Target, L-rhamnose mutarotase: MRVALHTKVRADRVAEYEAAHREVPAELTAAIRAAGASSWTIWRSGTDLFHVLECEDYARLLAELEQLPVNVAWQARMAESLDVVHDYSGAGADAGLPLVWELP

Starting nanobody, numbered sequentially along the chain: ELQLVESGGGLVQAGGSLTVSCAASGFTVSDYIMGWSRQAPGKERELVAAINPSGITAYADTVKGRFTISRDNAKNTLYLQMNSLKPEDTAMYYCAAMIKERRGGGYYARLYWGQGTQVTVSG

Here is the predicted structure of the unmutated complex.
Amino acid sequence: MRVALHTKVRADRVAEYEAAHREVPAELTAAIRAAGASSWTIWRSGTDLFHVLECEDYARLLAELEQLPVNVAWQARMAESLDVVHDYSGAGADAGLPLVWELP
Amino acid sequence: ELQLVESGGGLVQAGGSLTVSCAASGFTVSDYIMGWSRQAPGKERELVAAINPSGITAYADTVKGRFTISRDNAKNTLYLQMNSLKPEDTAMYYCAAMIKERRGGGYYARLYWGQGTQVTVSG
Repeated sequence: MRVALHTKVRADRVAEYEAAHREVPAELTAAIRAAGASSWTIWRSGTDLFHVLECEDYARLLAELEQLPVNVAWQARMAESLDVVHDYSGAGADAGLPLVWELP
Repeated sequence: ELQLVESGGGLVQAGGSLTVSCAASGFTVSDYIMGWSRQAPGKERELVAAINPSGITAYADTVKGRFTISRDNAKNTLYLQMNSLKPEDTAMYYCAAMIKERRGGGYYARLYWGQGTQVTVSG
């Protein structure tokens, strides 16, 4: 399944956010793949961040990542740079952007 | 009004132990990611420990095995137990909370900090 997200980085933290993503822990990327994600891409326009990810089951992905210390550390680190976050708890599948159109 | 008030800092000998506390008001500590960060003079603030609503904890490599983050939901208080303290642990220790609010189609996060409590490790 494909999921689209919109988050925001703080205007004074863009450089820190981008630097952090050049050094994403290998343990975290391995865990994201093991939880069923095949791709995850983040695009930036100003302070707006647009995510597109492909995964088997998004609610299960979020539930598995929530249990991992490496993800807890990553989310705590990102909180210092983010202005608008994605909800990784509860019914996380309803937090995605609505699909408008897809080329058949 | 959201508040975070740290306490329990002080001077301790190398190899000693200390617990710092963070009393929270205006929100429930178990609802959000909570953490401890520290800042030594002339250095960048660094994450020390974090705990999420499910109780999953994470630690910086420099403190793993020595520090323990915990919370007491009845007292609405976050703790950091620090053992085997070293002079390089000397810093101002800050409690932090990521408070999330649903607004429209998304979530807005605010990162709240306490005033900090000083920990000084001598020897």

Every structure and outcome here is a computed prediction, with nothing measured at the bench.

## Candidate 1

What does N52S/I56F, in the binder's CDR2, do to the starting design?

Result: It is predicted to weaken binding greatly, so the start remains the incumbent. N52 had hydrogen-bonded to the backbone of target E66, while I56 lay against target Q67, P69 and V72. The candidate cannot be placed reliably, leaving its contacts unknown.

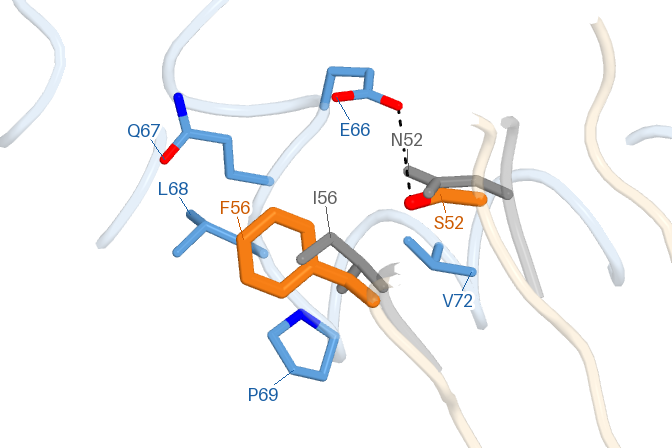
N52S/I56F near target E66, Q67, P69 and V72, with old side chains gray, new ones orange and target residues blue. In every panel, a dashed line is a polar contact in that particular model; only those that persist from model to model count as bonds in the text.

## Candidate 2

How does N52D fare alongside Y108F in CDR3?

Result: The pair is expected to hurt badly and is dropped. No trustworthy pose emerges. Y108 had rested on target V84, and aspartate at binder position 52 would put a negative charge near target E66, a plausible source of repulsion.

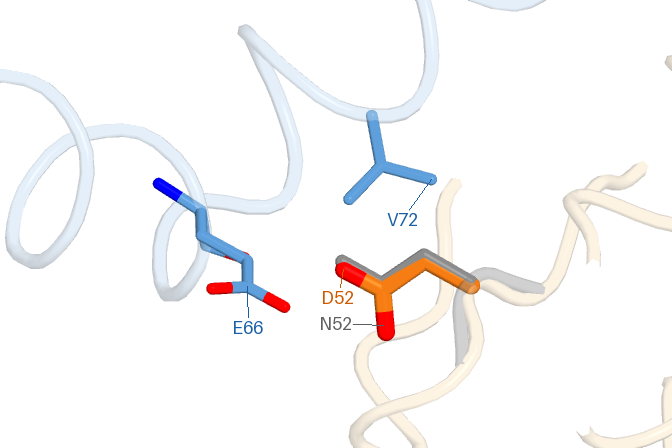
N52D laid onto the incumbent's pose, beside target E66 and V72.

## Candidate 3

What happens when A58G/Y107F removes a methyl and a hydroxyl?

Result: This is computed to be favorable and becomes the incumbent. G58 only grazes target P69, V72 and A73, where alanine packed, and F107 loses tyrosine's hydrogen bonds to target V85 and D87. Those losses do not explain the gain. It may arise elsewhere, as binder S37 now bonds to target E80 and binder M98 meets target V85.

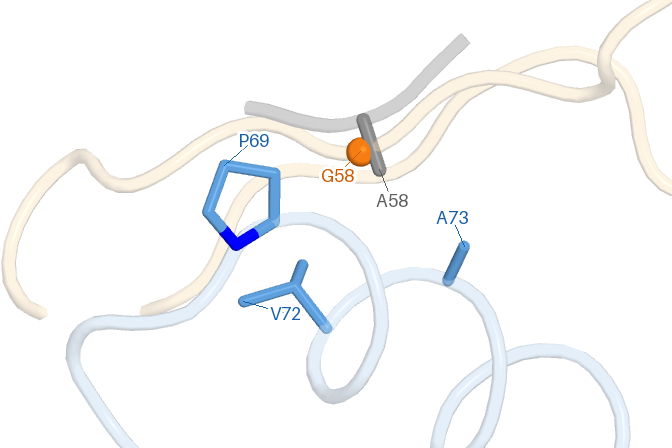
A58G beside target P69, V72 and A73.

## Candidate 4

Does A50L/K100H help or hurt?

Result: By the model, it is far less likely to bind, and the incumbent stays. No dependable pose is found. Mostly neutral histidine would probably forfeit K100's salt bridge to target D87, while leucine might crowd the spot where A50 skims target V72 and A76.

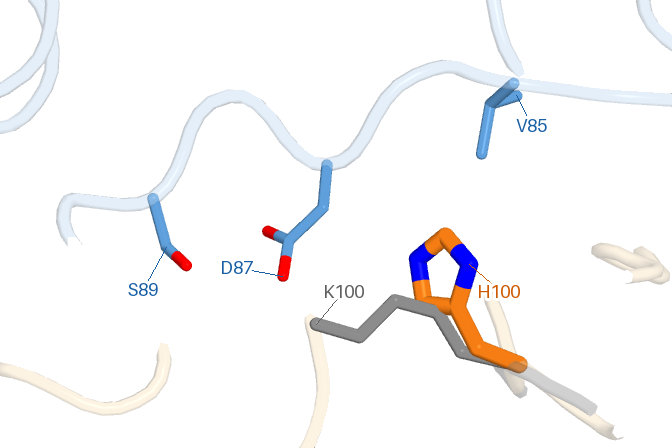
K100H laid onto the incumbent's pose, near target V85, D87 and S89.

## Candidate 5

What comes of adding tyrosines through T57Y/L111Y?

Result: Binding is predicted to weaken, and neither is kept. Binder position 57 still only brushes target P69 and V72, and Y111 sits on target A79 and E80 as leucine did. The contacts do not explain the decline.

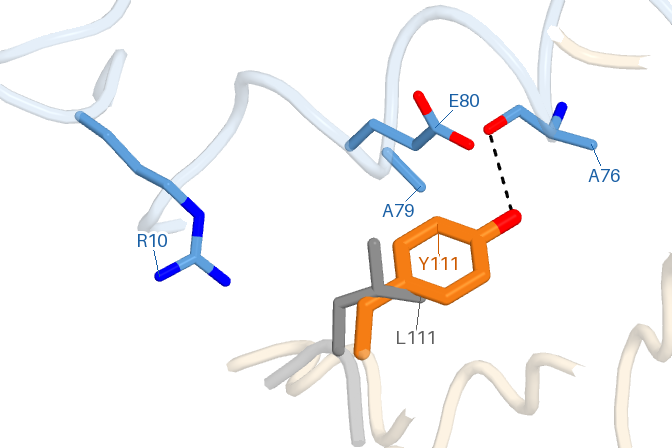
L111Y among target R10, A76, A79 and E80.

## Candidate 6

And if Y59M/Y108F replaces existing tyrosines?

Result: Predicted binding is essentially unchanged, so the incumbent stands. Binder position 59 stays marginal to target A73, and F108 keeps the packing on target V84. The hydroxyl at 108 appears dispensable, which casts suspicion on N52D in candidate 2.

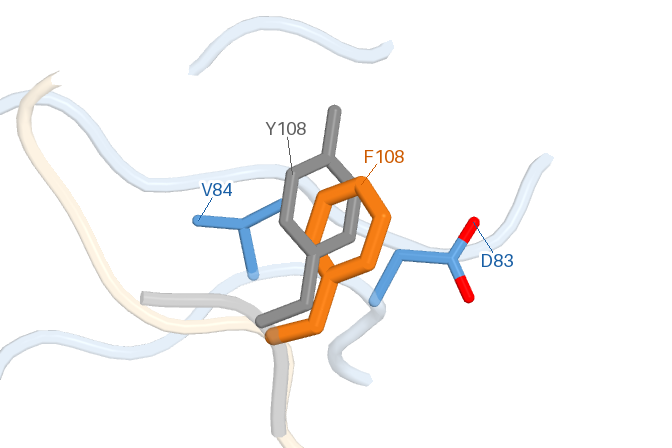
Y108F beside target D83 and V84.

## Candidate 7

How does CDR3 respond to the ring and the charge of M98Y/L111D?

Result: The pair is predicted to strengthen binding greatly and is carried forward. Where M98 touched target V85, Y98 lies along the target helix at A76, A79 and E80, hydrogen-bonding to E80. D111 trades leucine's packing on that helix for a salt bridge with target R10, and binder F107 gains a backbone bond to target V85. The changes may be complementary, with the ring covering the surface that position 111 vacates, but neither can be credited alone.

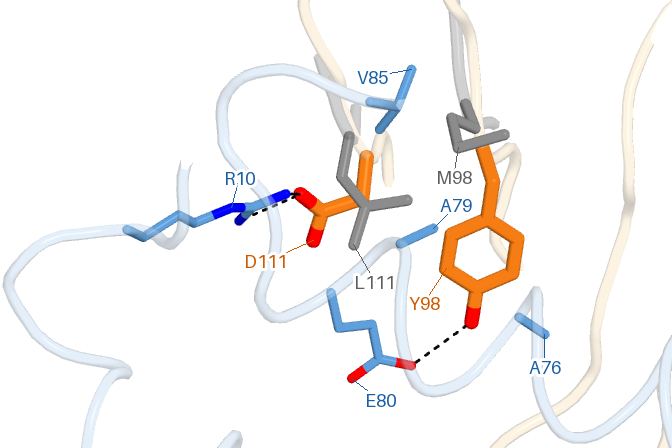
M98Y/L111D with target R10, A76, A79, E80 and V85.

## Candidate 8

What follows when G58K/R110Q adds a positive charge to CDR2 and removes one from CDR3?

Result: It is computed to be highly unfavorable and is discarded. Its placement is uncertain, but glutamine cannot keep R110's salt bridge to target D83, and lysine may be too long for the space facing target P69, V72 and A73.

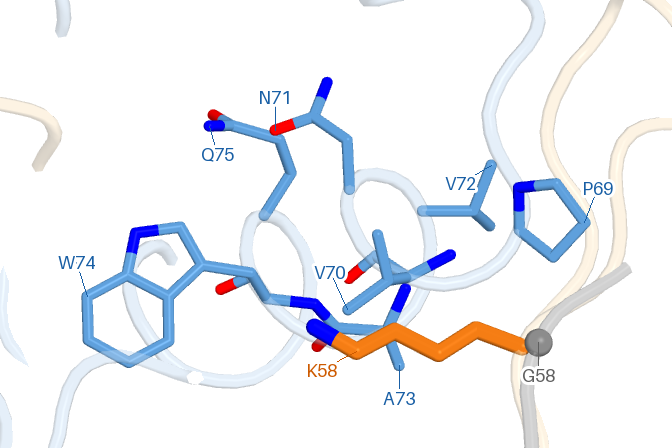
G58K laid onto the incumbent's pose, along target P69 through Q75.

## Candidate 9

How does I56L/D111G compare with the incumbent?

Result: It is expected to hurt severely and is not adopted. L56 covers isoleucine's patch plus target L68, but G111 gives up the bridge to target R10. Binder R45 also loses its bridge to target E80, and binder S54 its bond to target E66. The polar losses may outweigh any added packing.

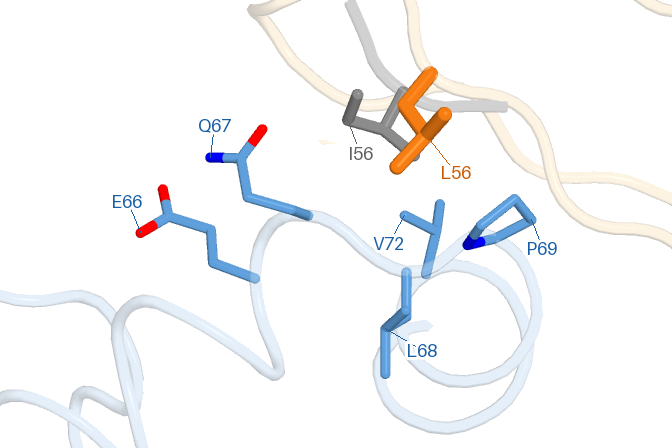
I56L against target Q67, L68, P69 and V72.

## Candidate 10

What do the larger side chains of I33W/N52K do in CDR1 and CDR2?

Result: Predicted binding falls steeply, and the incumbent holds. W33 extends from target A76 to V72 and Q75, and K52 adds a salt bridge to target E66 while keeping the backbone bond. However, binder S54, I56 and R110 lose their respective contacts with target E66, P69 and D83, suggesting that the bulk disturbs the wider fit.

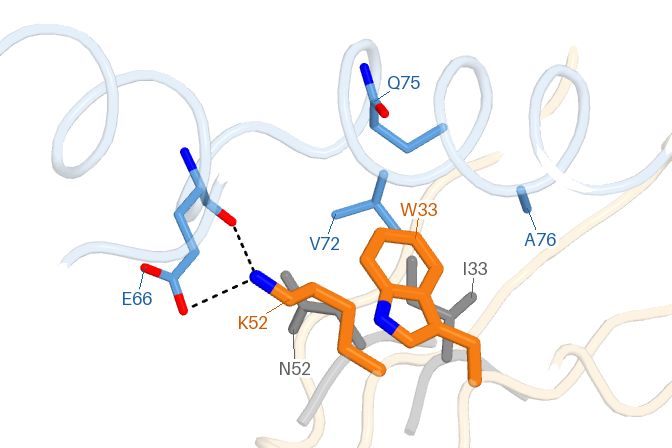
I33W/N52K beside target E66, V72, Q75 and A76.

## Candidate 11

What if K100S/D111G removes opposite charges from CDR3?

Result: The model makes this candidate much less likely to bind, and it is set aside. K100 had packed on target V85 and paired with D87, while D111 paired with target R10. Neither replacement holds a lasting contact, so the local pairings seem to matter even when net charge is preserved.

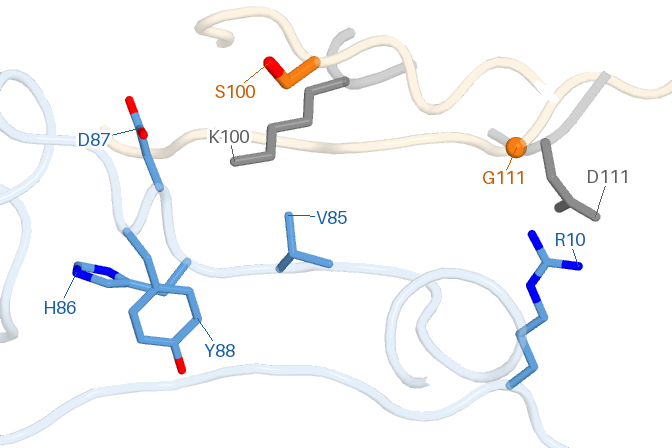
K100S/D111G with target R10, V85 and D87.

## Candidate 12

How do the greasier residues of N52M/G58W affect CDR2?

Result: They are computed to be strongly unfavorable and are left behind. W58 packs on target P69, V72 and A73, which glycine hardly reached. M52 still meets target E66 and V72, but the hydrogen bonds to E66 from binder positions 52 and 54 disappear. Extra nonpolar contact apparently fails to compensate.

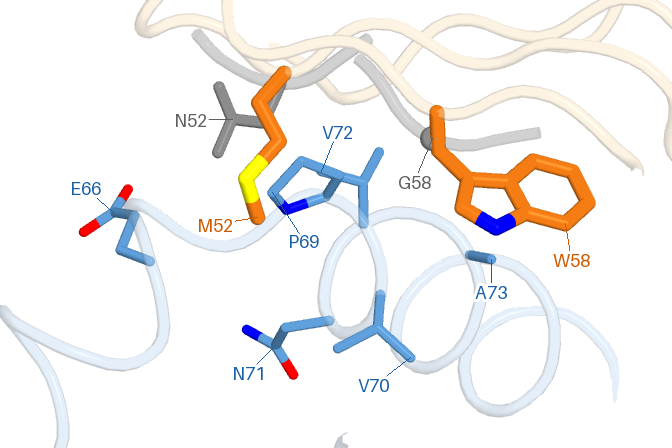
N52M/G58W near target E66, P69, V72 and A73.

## Candidate 13

What is the effect of replacing glycines through G58A/G106Q?

Result: This is expected to help, and it becomes the incumbent. The restored A58 settles against target P69, V72 and A73, and Q106 reaches target V84, where glycine had no stable contact. Either gain could offset the packing lost by binder I33 and L47. Glycine at 58 may therefore not have been what helped candidate 3.

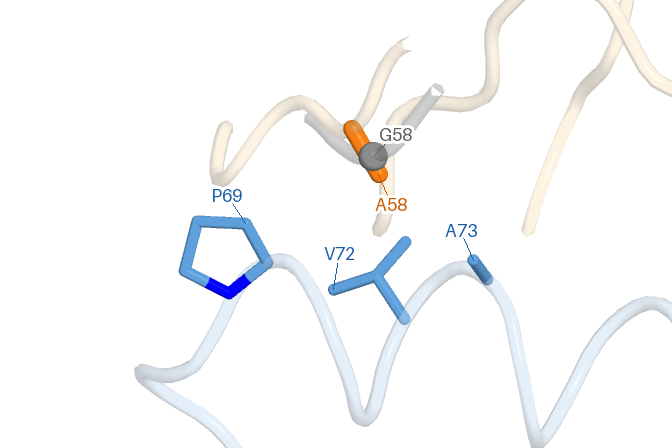
G58A facing target P69, V72 and A73.

## Candidate 14

Do the aromatic rings of A109Y/D111W raise or lower predicted binding?

Result: They are predicted to weaken it sharply and are rejected. Y109 retains alanine's backbone bond to target D83. W111 packs on target E80 and removes aspartate's like-charge encounter there, but sacrifices the bridge to target R10, possibly the greater cost. Binder K100 and W113 also lose packing.

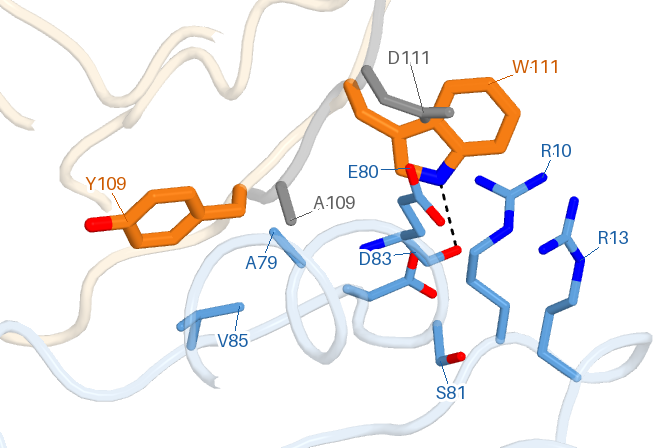
A109Y/D111W with target R10, E80, D83 and V85.

## Candidate 15

Where does I56V/F107Y leave the design?

Result: The computed effect is about neutral, so the incumbent remains. V56 reaches target Q67, P69 and V72 just as isoleucine does. Y107 keeps the backbone bond to target V85 and adds a hydrogen bond to target D87, with no evident net benefit.

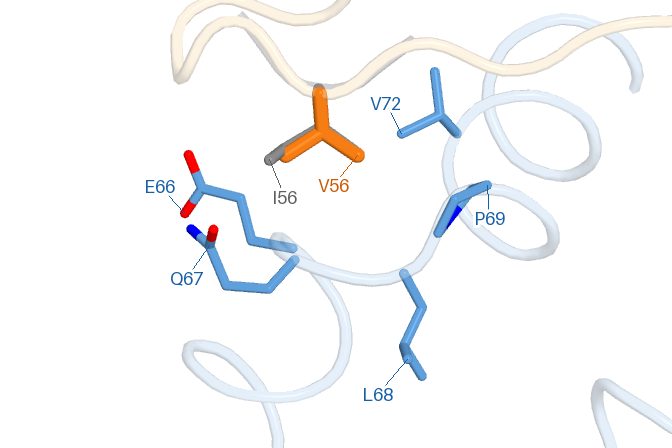
I56V against target Q67, P69 and V72.

## Candidate 16

What happens when R110Q/D111Y neutralizes neighboring CDR3 charges?

Result: The pair is expected to hurt and is not retained. The salt bridges to target D83 and R10 vanish. Y111 packs on and hydrogen-bonds to target E80, and binder K100 pairs with target D87, but these gains seem insufficient.

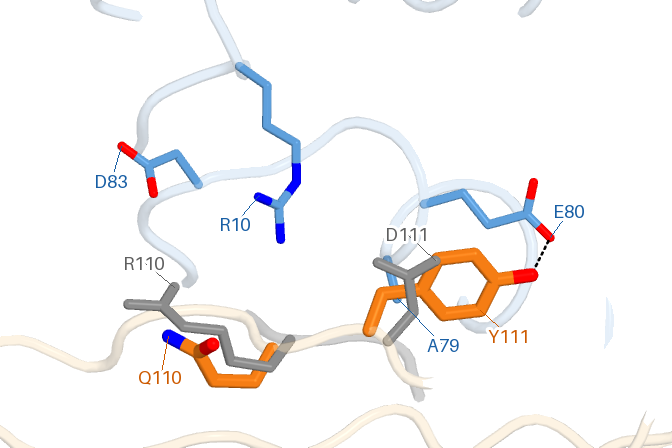
R110Q/D111Y among target R10, A79, E80 and D83.

## Candidate 17

How does I51L/F107N measure up?

Result: By the model, it is about as likely to bind as the incumbent, which stays. Binder position 51 remains peripheral to target V72. N107 preserves the backbone bond and packing with target V85, exchanging contact with target D87 for a hydrogen bond to target D94. A ring appears optional here.

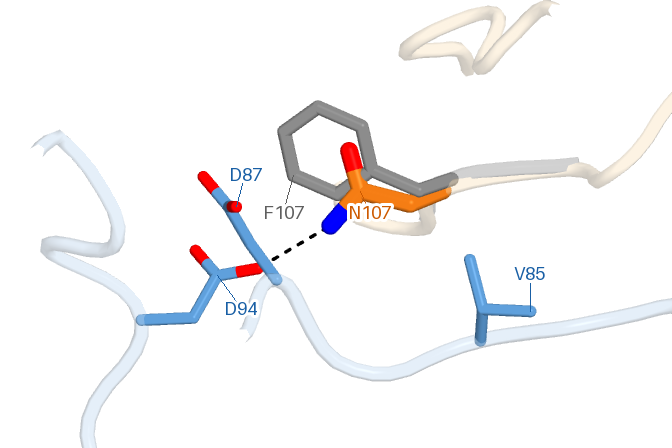
F107N near target V85, D87 and D94.

## Candidate 18

What do the new charges of N52D/Y98R bring?

Result: They are computed to be very unfavorable, and the incumbent is kept. No reliable pose is available. Aspartate may repel target E66, and arginine, though it could pair with target E80, may not reproduce Y98's packing on target A76 and A79.

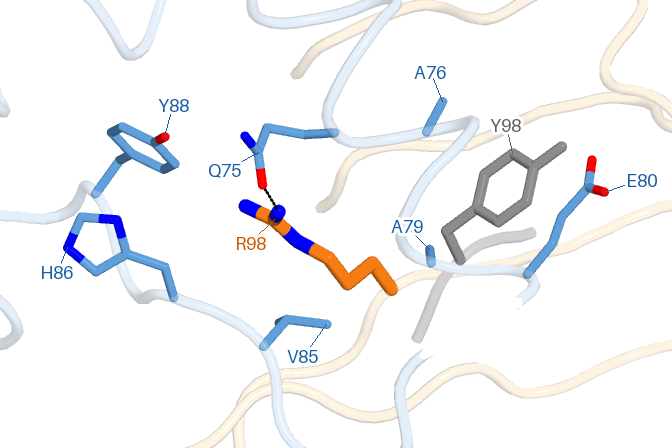
Y98R laid onto the incumbent's pose, near target A76, A79, E80 and V85.

## The resulting design

Candidate 13 is the overall best, predicted to bind far more strongly than the start. It carries M98Y/G106Q/Y107F/L111D, with position 58 back at alanine.

Its sequence: ELQLVESGGGLVQAGGSLTVSCAASGFTVSDYIMGWSRQAPGKERELVAAINPSGITAYADTVKGRFTISRDNAKNTLYLQMNSLKPEDTAMYYCAAYIKERRGGQFYARDYWGQGTQVTVSG

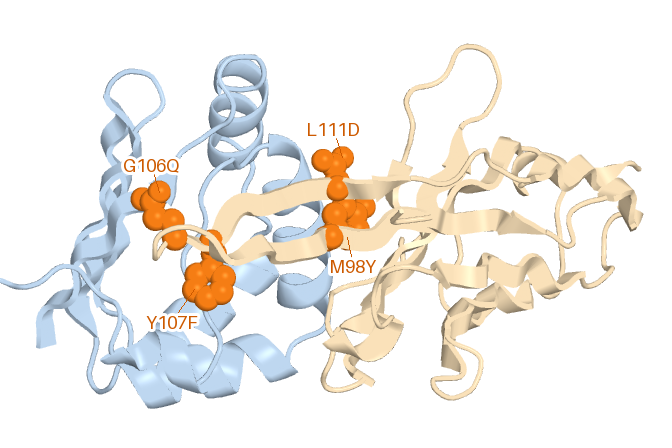
The whole final complex, with the target pale blue, the binder pale orange and side chains that differ from the start as orange spheres.

## What this target wants

Because the changes came in pairs, preferences at single positions are inferences. In CDR2, the predictions favor compact polar N52 and S54 bonding to target E66, with a branched aliphatic residue at 56 and a small one at 58 against target P69 and V72.

In CDR3, they favor tyrosine at 98 on the target helix around A79 and E80, aspartate at 111 facing target R10, arginine at 110 facing target D83, and lysine at 100 near target V85 and D87. Binder Q106 and an aromatic residue at 108 cover target V84. Binder positions 107 and 109 bond through their backbones to target V85 and D83, which may explain the side-chain tolerance at 107.

The predictions argue against replacing binder N52, removing those CDR3 charges, or adding bulk at binder positions 33, 50 and 58, even when a larger residue makes new contacts.